The target is a CYTH domain-containing protein from unclassified Acidobacteriota.

Target sequence: MPHVVLEGRITIDDAARIFEPFVTREGELIVKAERLYREADGRAALIEMVVVEAGHTQKFFIQLSPRDSGLTVRLEPLTDPEKTPGVRRAIAQVAQRLRTASGATYGKTNIQEYLIR

Starting nanobody, numbered sequentially rather than by an antibody scheme: EVQLVESGGGLVQPGRSLTLSCAASGFTGSNTDVGWYRQAPGKQRELVALIHGKMQMYADSVKGRFTISRDNAKNSIYLQMNSLRPEDTALYYCAKSKKKKGSILGPKYVYWGQGTQVTVSS

In silico complex, binder last:
């Protein structure tokens, strides 16, 4: 599953406070983050995503999960979209926005190339 | 054909509670996503509560006040609404994903009910 670890003092509550809906366009790639939903016990958040690329629309969740120090930002597996460059870039965009707003640092990731763009 | 029927709406004073029920009939897939949407006059329909896998997820505006649950034996979905506010006034719809492993993202992939009205007013 495509993912980015954010290391530092960033929690689900922080992410919920930081989150704002957004739309970006990078060439023909459109990424929308629409809403954030929180699990009652604070052990997860889901972000509603839409990606449009090459005439195809995919809808999926990004899941935020707490770590001992930080968060994991990953594709939520039950929605199981095709893991295209656009879907991977969307996950990277969410991770980048959370990092920038919180001062976290990047940890482990399998989509490093989508963070440097 | 799947039918979803909501009930339990009504007129209540601020601070009171209501329980909404949603009965499913026809075809029911087990463990698909279920949720409650609401639509206030002049606003877009919004998801307020969702069961996704084993997770119960809530929009920030209702977290801590609303609780979603399901009873698969009765093919029913519930929304417990506590500490109701005038801002909760809306037509409430239950929704169920058409896919066994899907989510309730996007209206063409879910079954909808006809809605039940909740009005919170002095």
């Amino acid at each position: 599953m495509p993912h980015v670890v954010l290391e530092g003092r960033i929690t689900i509550d922080d992410a919920a406070r930081i989150f704002e809906p957004f739309v970006t366009r990078e060439g023909e790639l459109i990424v929308k983050a629409e809403r954030l939903y929180r699990e009652a016990d604070g052990r997860a958040a889901l972000i509603e995503m839409v990606v449009v690329e090459a005439g195809h629309t995919q809808k999926f969740f990004i899941q935020l999960s707490p770590r001992d120090s930080g968060l994991t930002v990953r594709l939520e597996p039950l929605t199981d979209p095709e893991k295209t460059p656009g879907v991977r870039r969307a996950i990277a965009q969410v991770a980048q926005r959370l990092r920038t707003a919180s001062g976290a640092t990047y940890g482990k990731t399998n989509i490093q190339e989508y963070l440097i763009r | 054909e799947v039918q979803l029927v909501e009930s339990g709406g009504g007129l209540v004073q601020p601070g009171r509670s209501l329980t909404l029920s949603c009965a499913a009939s026809g075809f029911t897939g087990s463990n698909t996503d279920v949720g409650w949407y609401r639509q206030a006059p002049g606003k877009q329909r919004e998801l307020v509560a969702l069961i996704h896998g084993k997770m119960q997820m809530y929009a920030d505006s209702v977290k801590g006040r609303f609780t979603i649950s399901r009873d698969n034996a009765k093919n029913s979905i519930y929304l417990q609404m506590n500490s109701l506010r005038p801002e909760d006034t809306a037509l409430y719809y239950c929704a169920k994903s058409k896919k066994k492993k899907g989510s309730i993202l996007g209206p063409k992939y879910v079954y909808w009910g006809q809605g039940t009205q909740v009005t919170v007013s002095s």

All structures and changes in binding described here are computed predictions, not measurements.

The first round tries L50I in the binder's CDR2, where leucine rests against target F61. The variant comes out behind the starting design in the prediction. Isoleucine still reaches F61, so the contacts alone do not explain the loss; branching closer to the backbone may fit this spot less well.

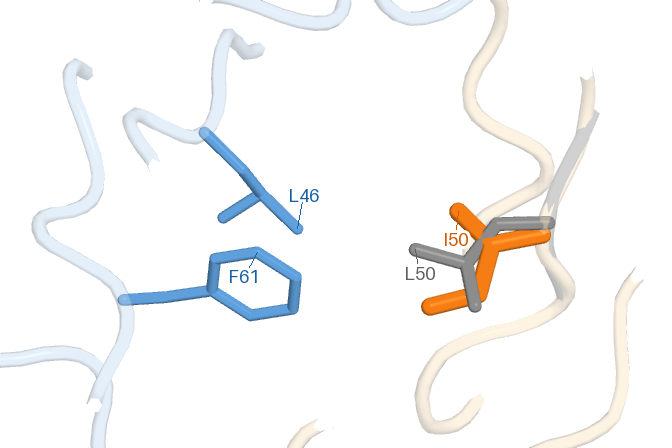
L50I near target L46 and F61, with the old side chain in gray, the new one in orange and target residues in blue. Throughout, dashed lines are the polar contacts of just the one model drawn; the discussion ignores those that don't recur across predictions.

Round 2 makes P107L, replacing a CDR3 proline that has no lasting contact with the target. Predicted binding is essentially unchanged. Leucine finds no partner either, which probably explains why the swap matters so little. Like a loss, a tie leaves the running best in place.

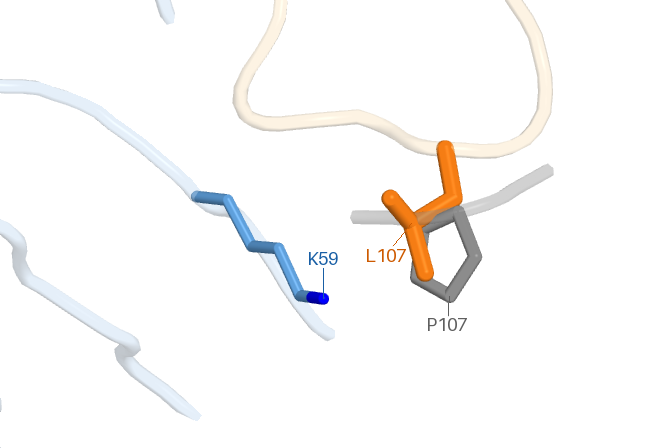
P107L, shown with target K59.

Round 3 tests L105P. This CDR3 leucine lies against target E48, K59, F60 and F61. The mutation is predicted to diminish binding. Proline keeps only the contact with E48, although binder S103 now settles against target T79. The compact ring likely cannot cover the aromatic patch as leucine does, and it may also constrain the loop.

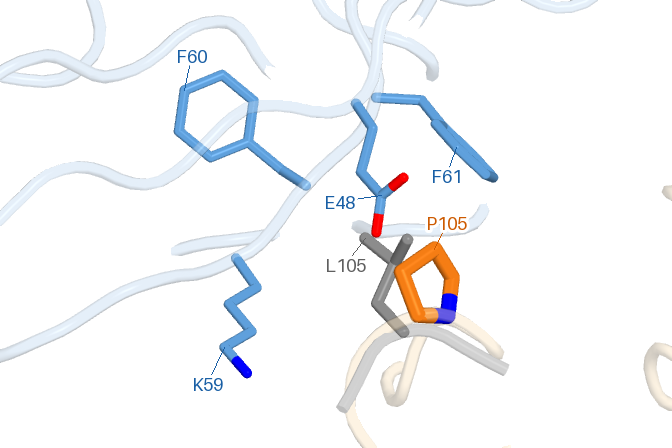
L105P with target E48, K59, F60 and F61.

In round 4, M57K replaces a CDR2 methionine nestled among target Y37, R38, E39, A45 and L46. The result is a large predicted loss. The variant cannot be placed reliably on the target, so its contacts are unknown. A plausible cause is the cost of burying a charge in a partly nonpolar pocket, close to the positive target R38.

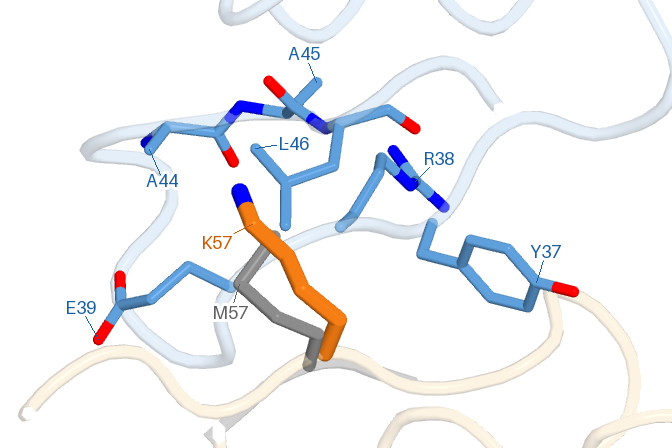
M57K laid onto the earlier design's pose, with target Y37, R38, E39, A44, A45 and L46.

Round 5 brings S103Y to CDR3, where serine only grazes target T79. The variant is level with the running best in silico. Tyrosine hydrogen-bonds to the backbone of target K59 and F60 and lies against K59, F60, F61 and T79. These added contacts do not account for a tie, though the cost of ordering and desolvating a larger side chain may offset them.

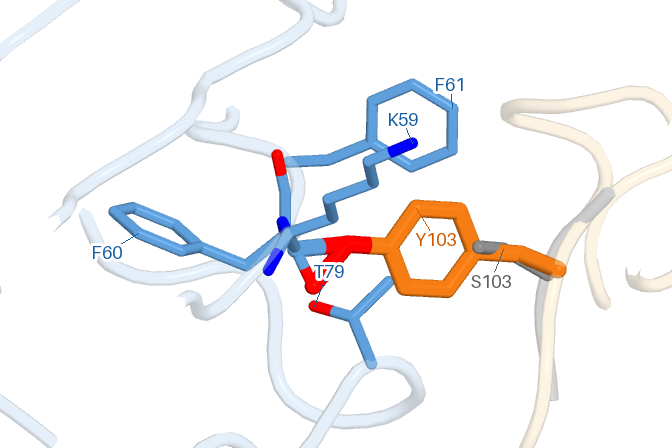
S103Y with target K59, F60, F61 and T79.

Round 6 tries Y58R in CDR2. The tyrosine touches target A40, and its backbone hydrogen-bonds to the backbone of target R38. This variant is a poorer predicted binder. Arginine preserves both interactions, but binder K63 loses its contact with A40. An extra positive charge may be unwelcome where binder K63 and target R38 already sit close together.

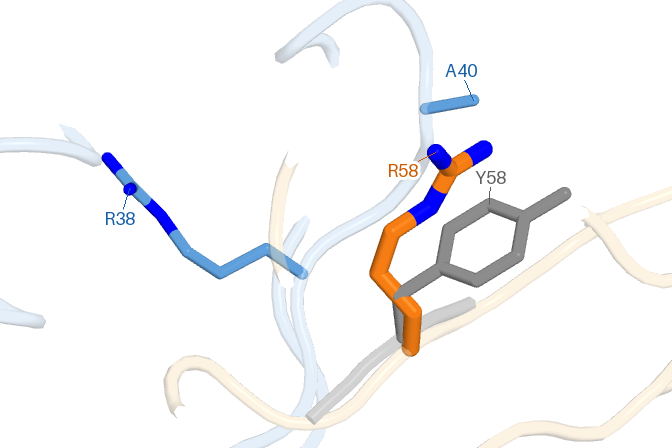
Y58R beside target R38 and A40.

With L105D, round 7 returns to the binder leucine that covers target E48, K59, F60 and F61. It comes out far behind in the prediction. Aspartate holds no stable contact, and the interface shifts: binder I104 meets target H56, binder M55 meets target E39, and binder K63 is no longer close to target R38. A short, charged side chain is probably a poor match for the aromatic surface, and target E48 may repel it.

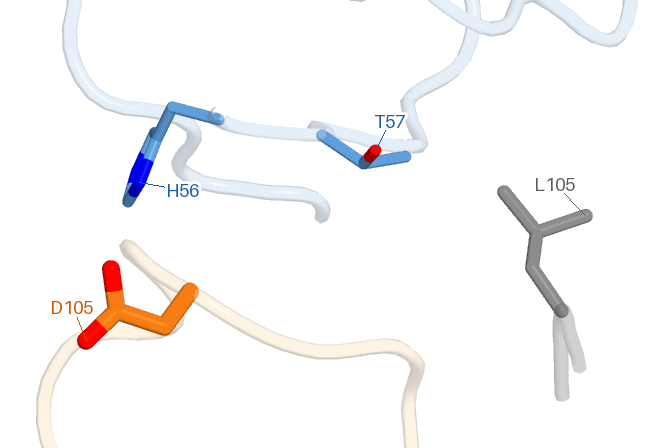
L105D with target H56 and T57, the old binder laid onto the new pose.

Round 8, M57G, removes the binder side chain that sits among target Y37, R38, E39, A45 and L46. The variant underperforms heavily in silico. Glycine only brushes Y37 and R38. Binder L50 now reaches target Y37, and binder M55 reaches target E39 and A44, but these contacts apparently cannot make up for an empty pocket. Together with M57K, this suggests that the position needs nonpolar bulk.

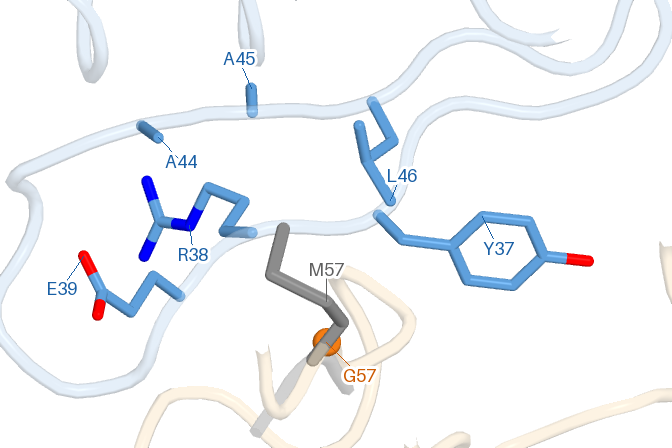
M57G among target Y37, R38, E39, A44, A45 and L46.

Round 9 makes L105I, again at the CDR3 leucine facing target E48, K59, F60 and F61. The prediction is about even. Isoleucine retains all these partners, and binder M55 picks up target E39. Set beside proline and aspartate, this suggests that the patch needs a hydrophobic side chain of about leucine's size, with some freedom in its branching.

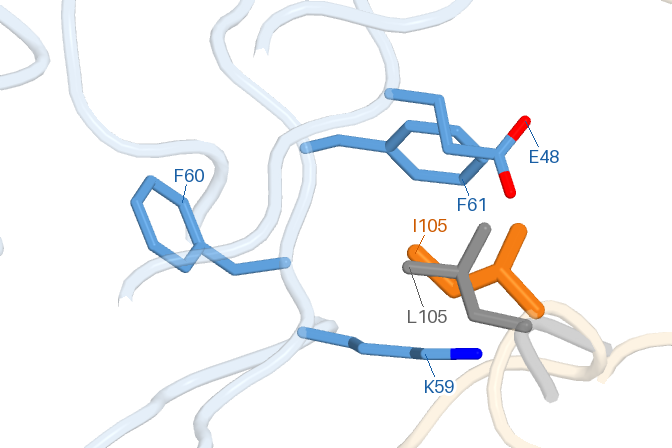
L105I with target E48, K59, F60 and F61.

Round 10 moves to CDR1 with T28S, at a threonine that does not consistently touch the target. There is no appreciable predicted change. Serine also stays out of the interface, so the missing methyl group presumably has nothing to affect.

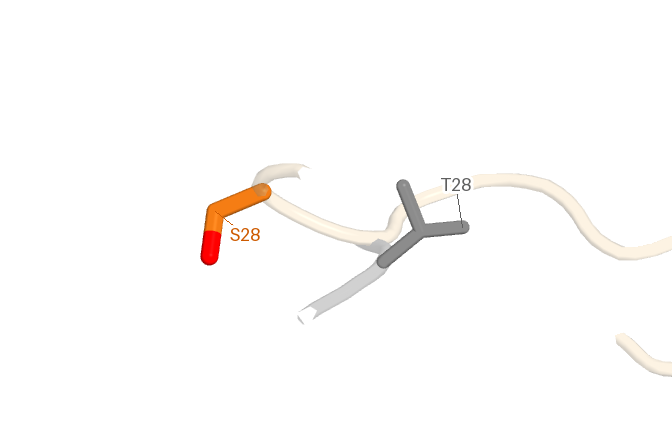
T28S with the old binder laid onto the new pose and no target residue near enough to draw.

In round 11, Q56H alters a CDR2 glutamine that skims target R38, E39 and A40. It ties with the running best in the prediction. Histidine skims the same residues, so this side chain probably contributes little. Elsewhere, binder M55 gains target E76, while binder H52, A59 and L105 lose target L78, Y37 and F61, respectively, with no evident net effect.

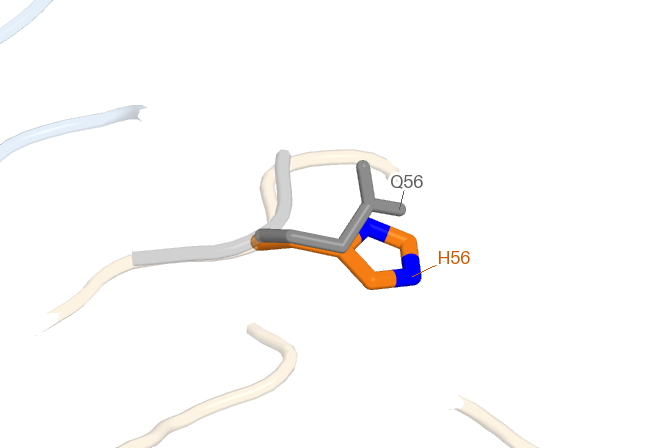
Q56H, with no target residue close enough to be shown.

Round 12 tests H52W. This CDR2 histidine contacts target L46, F61, E76 and L78 and hydrogen-bonds to E76. Predicted binding stays about the same. Tryptophan keeps those interactions and adds target T79. Binder L50, M55 and K101 also gain target Y37, E39 and L78, respectively, and binder K63 is no longer near target R38. The site seems to have room for a large ring without rewarding size itself.

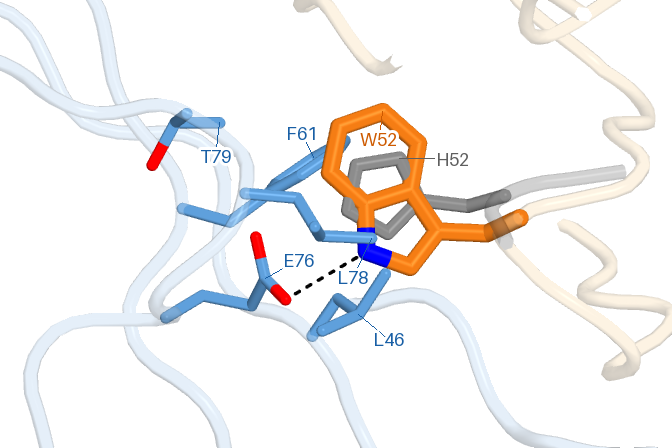
H52W with target L46, F61, E76, L78 and T79.

Round 13 tries H52S at the same binder histidine, with its hydrogen bond to target E76 and its contacts with target L46, F61 and L78. The outcome is a predicted loss. Serine makes only glancing contact with E76 and L78, and the hydrogen bond is gone. Gains elsewhere, including a backbone hydrogen bond from binder L47 to target Y37, do not compensate. A small polar residue likely leaves too much of this largely hydrophobic surface uncovered.

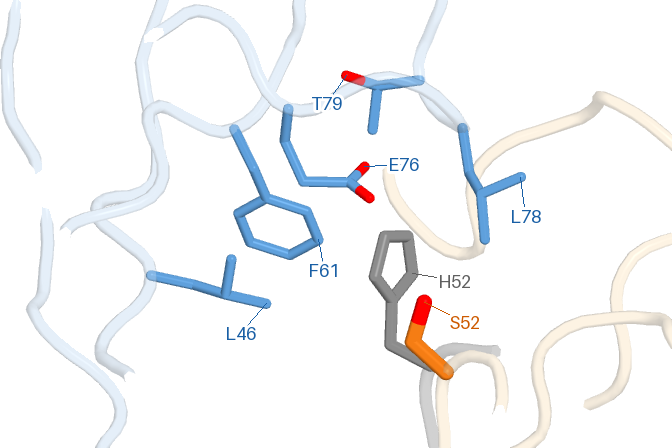
H52S with target L46, F61, E76, L78 and T79.

Round 14 makes M57F, at the binder methionine surrounded by target Y37, R38, E39, A45 and L46. The mutation is predicted to boost binding, and the variant replaces the starting design as the running best. Phenylalanine keeps these neighbors and adds target A44. A rigid, nonpolar ring probably fills the pocket more fully, consistent with the losses for lysine and glycine. Binder L47 gains a backbone hydrogen bond to target Y37, and binder M55 and S103 meet target E39 and T79, respectively. Binder H52, meanwhile, loses touch with target L46 and F61.

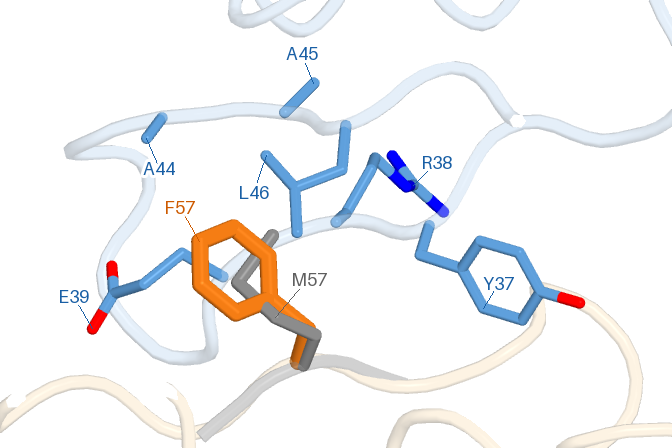
M57F among target Y37, R38, E39, A44, A45 and L46.

Round 15 adds H52I to the M57F design, in which the histidine touches target E76 and L78 and still hydrogen-bonds to E76. The variant comes out ahead in the prediction, making M57F+H52I the running best. Isoleucine gives up E76 and sits against target F61 and L78, while binder I104 also closes onto F61. Hydrophobic coverage here appears to be worth more than the hydrogen bond, and serine offers neither. Because tryptophan and serine are tested alongside binder M57 rather than F57, the comparison with isoleucine is indirect.

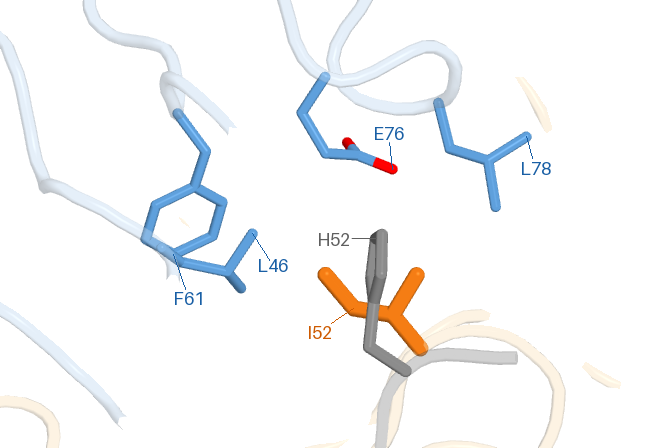
H52I with target L46, F61, E76 and L78.

Round 16 repeats L105P on this new background, where the leucine still spans target E48, K59, F60 and F61. The variant is a much poorer predicted binder. Proline retains K59 and F61 but loses E48 and F60, and binder I104 comes away from target F61. The penalty may be larger than in round 3 because proline now disrupts its neighbor's contact as well as its own.

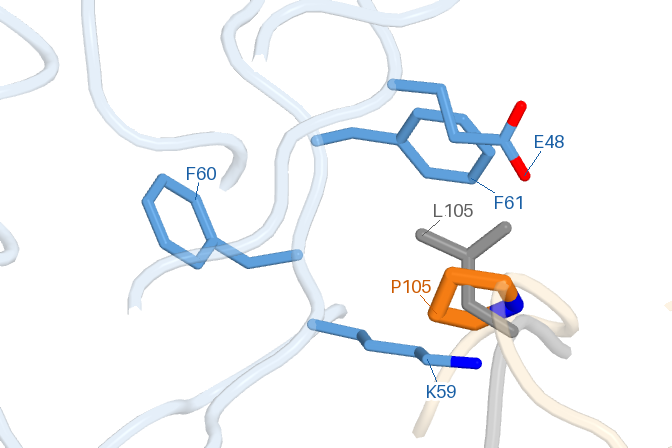
L105P shown against target E48, K59, F60 and F61.

Round 17 introduces K99F at a CDR3 lysine with no persistent target partner. The prediction shows neither gain nor loss. Phenylalanine does not engage the target either, suggesting that a hydrophobic group adds little without a surface within reach.

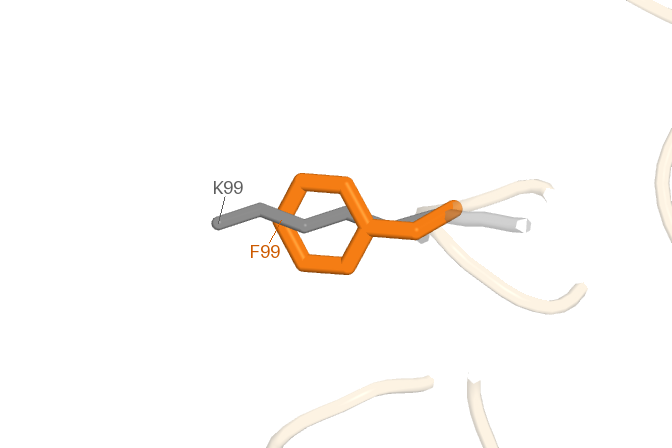
K99F, with no target residue near enough to draw.

In round 18, I104R replaces the CDR3 isoleucine that leans on target F61. It is predicted to diminish binding sharply. Arginine leaves F61 and only lightly touches target T57, K59 and E82. Binder L105 also loses target E48 and K59, and binder K63 moves away from target R38. A long, charged side chain probably breaks up the hydrophobic cluster around F61 and may be repelled by target K59.

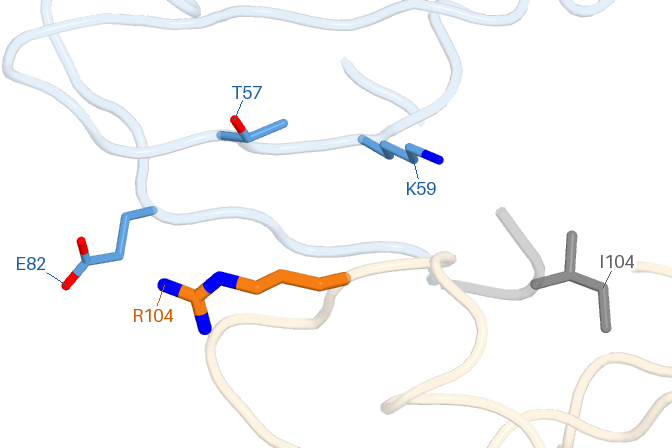
I104R with target T57, K59 and E82, the old binder laid onto the new pose.

Round 19 tries K100R, at a CDR3 lysine in marginal contact with target L78. The variant performs on a par with the running best in silico and is not carried forward. Arginine is just as peripheral, although binder I52 loses its contact with L78. Exchanging one positive residue for another at the rim seems to matter little.

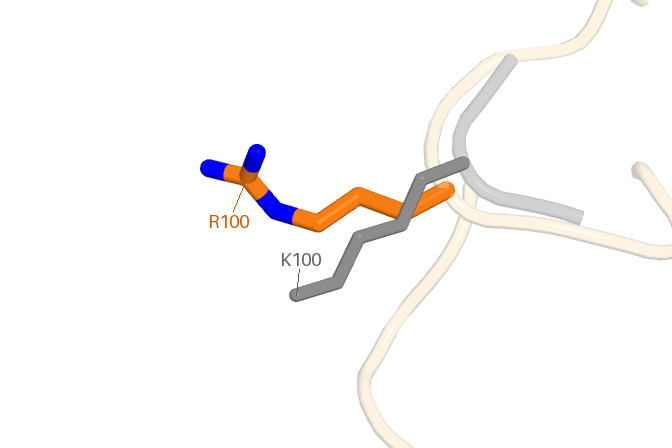
K100R, with no target residue close enough to appear.

The best design overall is M57F+H52I, which comes out far ahead of the starting nanobody in the prediction and has a confidently modelled interface.

Final sequence: EVQLVESGGGLVQPGRSLTLSCAASGFTGSNTDVGWYRQAPGKQRELVALIIGKMQFYADSVKGRFTISRDNAKNSIYLQMNSLRPEDTALYYCAKSKKKKGSILGPKYVYWGQGTQVTVSS

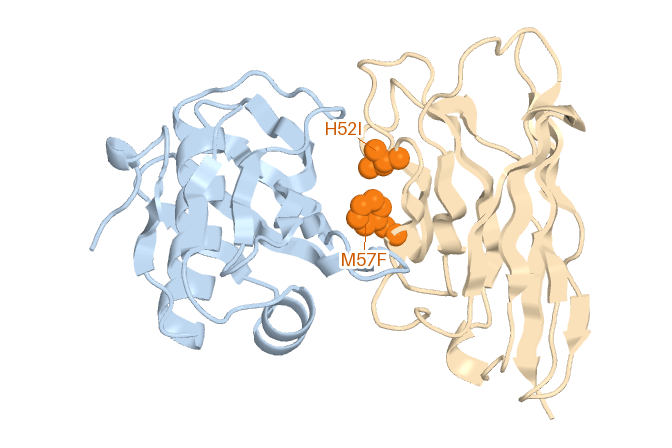
The whole final complex, with the target in pale blue, the binder in pale orange and the side chains changed by H52I and M57F as orange spheres.

The predictions favor a binder that covers two neighboring patches of this target with nonpolar side chains. In CDR2, position 57 fills the pocket formed by target Y37, R38, E39, A44, A45 and L46, where phenylalanine does best of the residues tried. Around target F61, binder L50, I52, I104 and L105 form a hydrophobic cluster. Leucine is preferred to isoleucine at 50, and isoleucine to histidine at 52 when F57 is present. Position 104 favors isoleucine over arginine, while 105 accepts leucine or isoleucine.

Polar contacts border these patches in the final model. Binder Q56 and Y58 form backbone-to-backbone hydrogen bonds with target A40 and R38, respectively, and the backbone of binder L47 bonds to target Y37. Framework E46 and D60 form salt bridges with target R35 and R38, respectively, although no mutation tests their worth.

The predictions disfavor lysine at binder position 57, arginine at 58 or 104, and aspartate at 105, all of which put charge into the interface. They also disfavor very small side chains at 52 and 57, and proline at 105. The swaps tried at peripheral positions 28, 56, 99, 100 and 107 make little difference, as do the extra contacts from S103Y and H52W. What the predictions appear to reward is a nonpolar side chain shaped to fit its particular patch.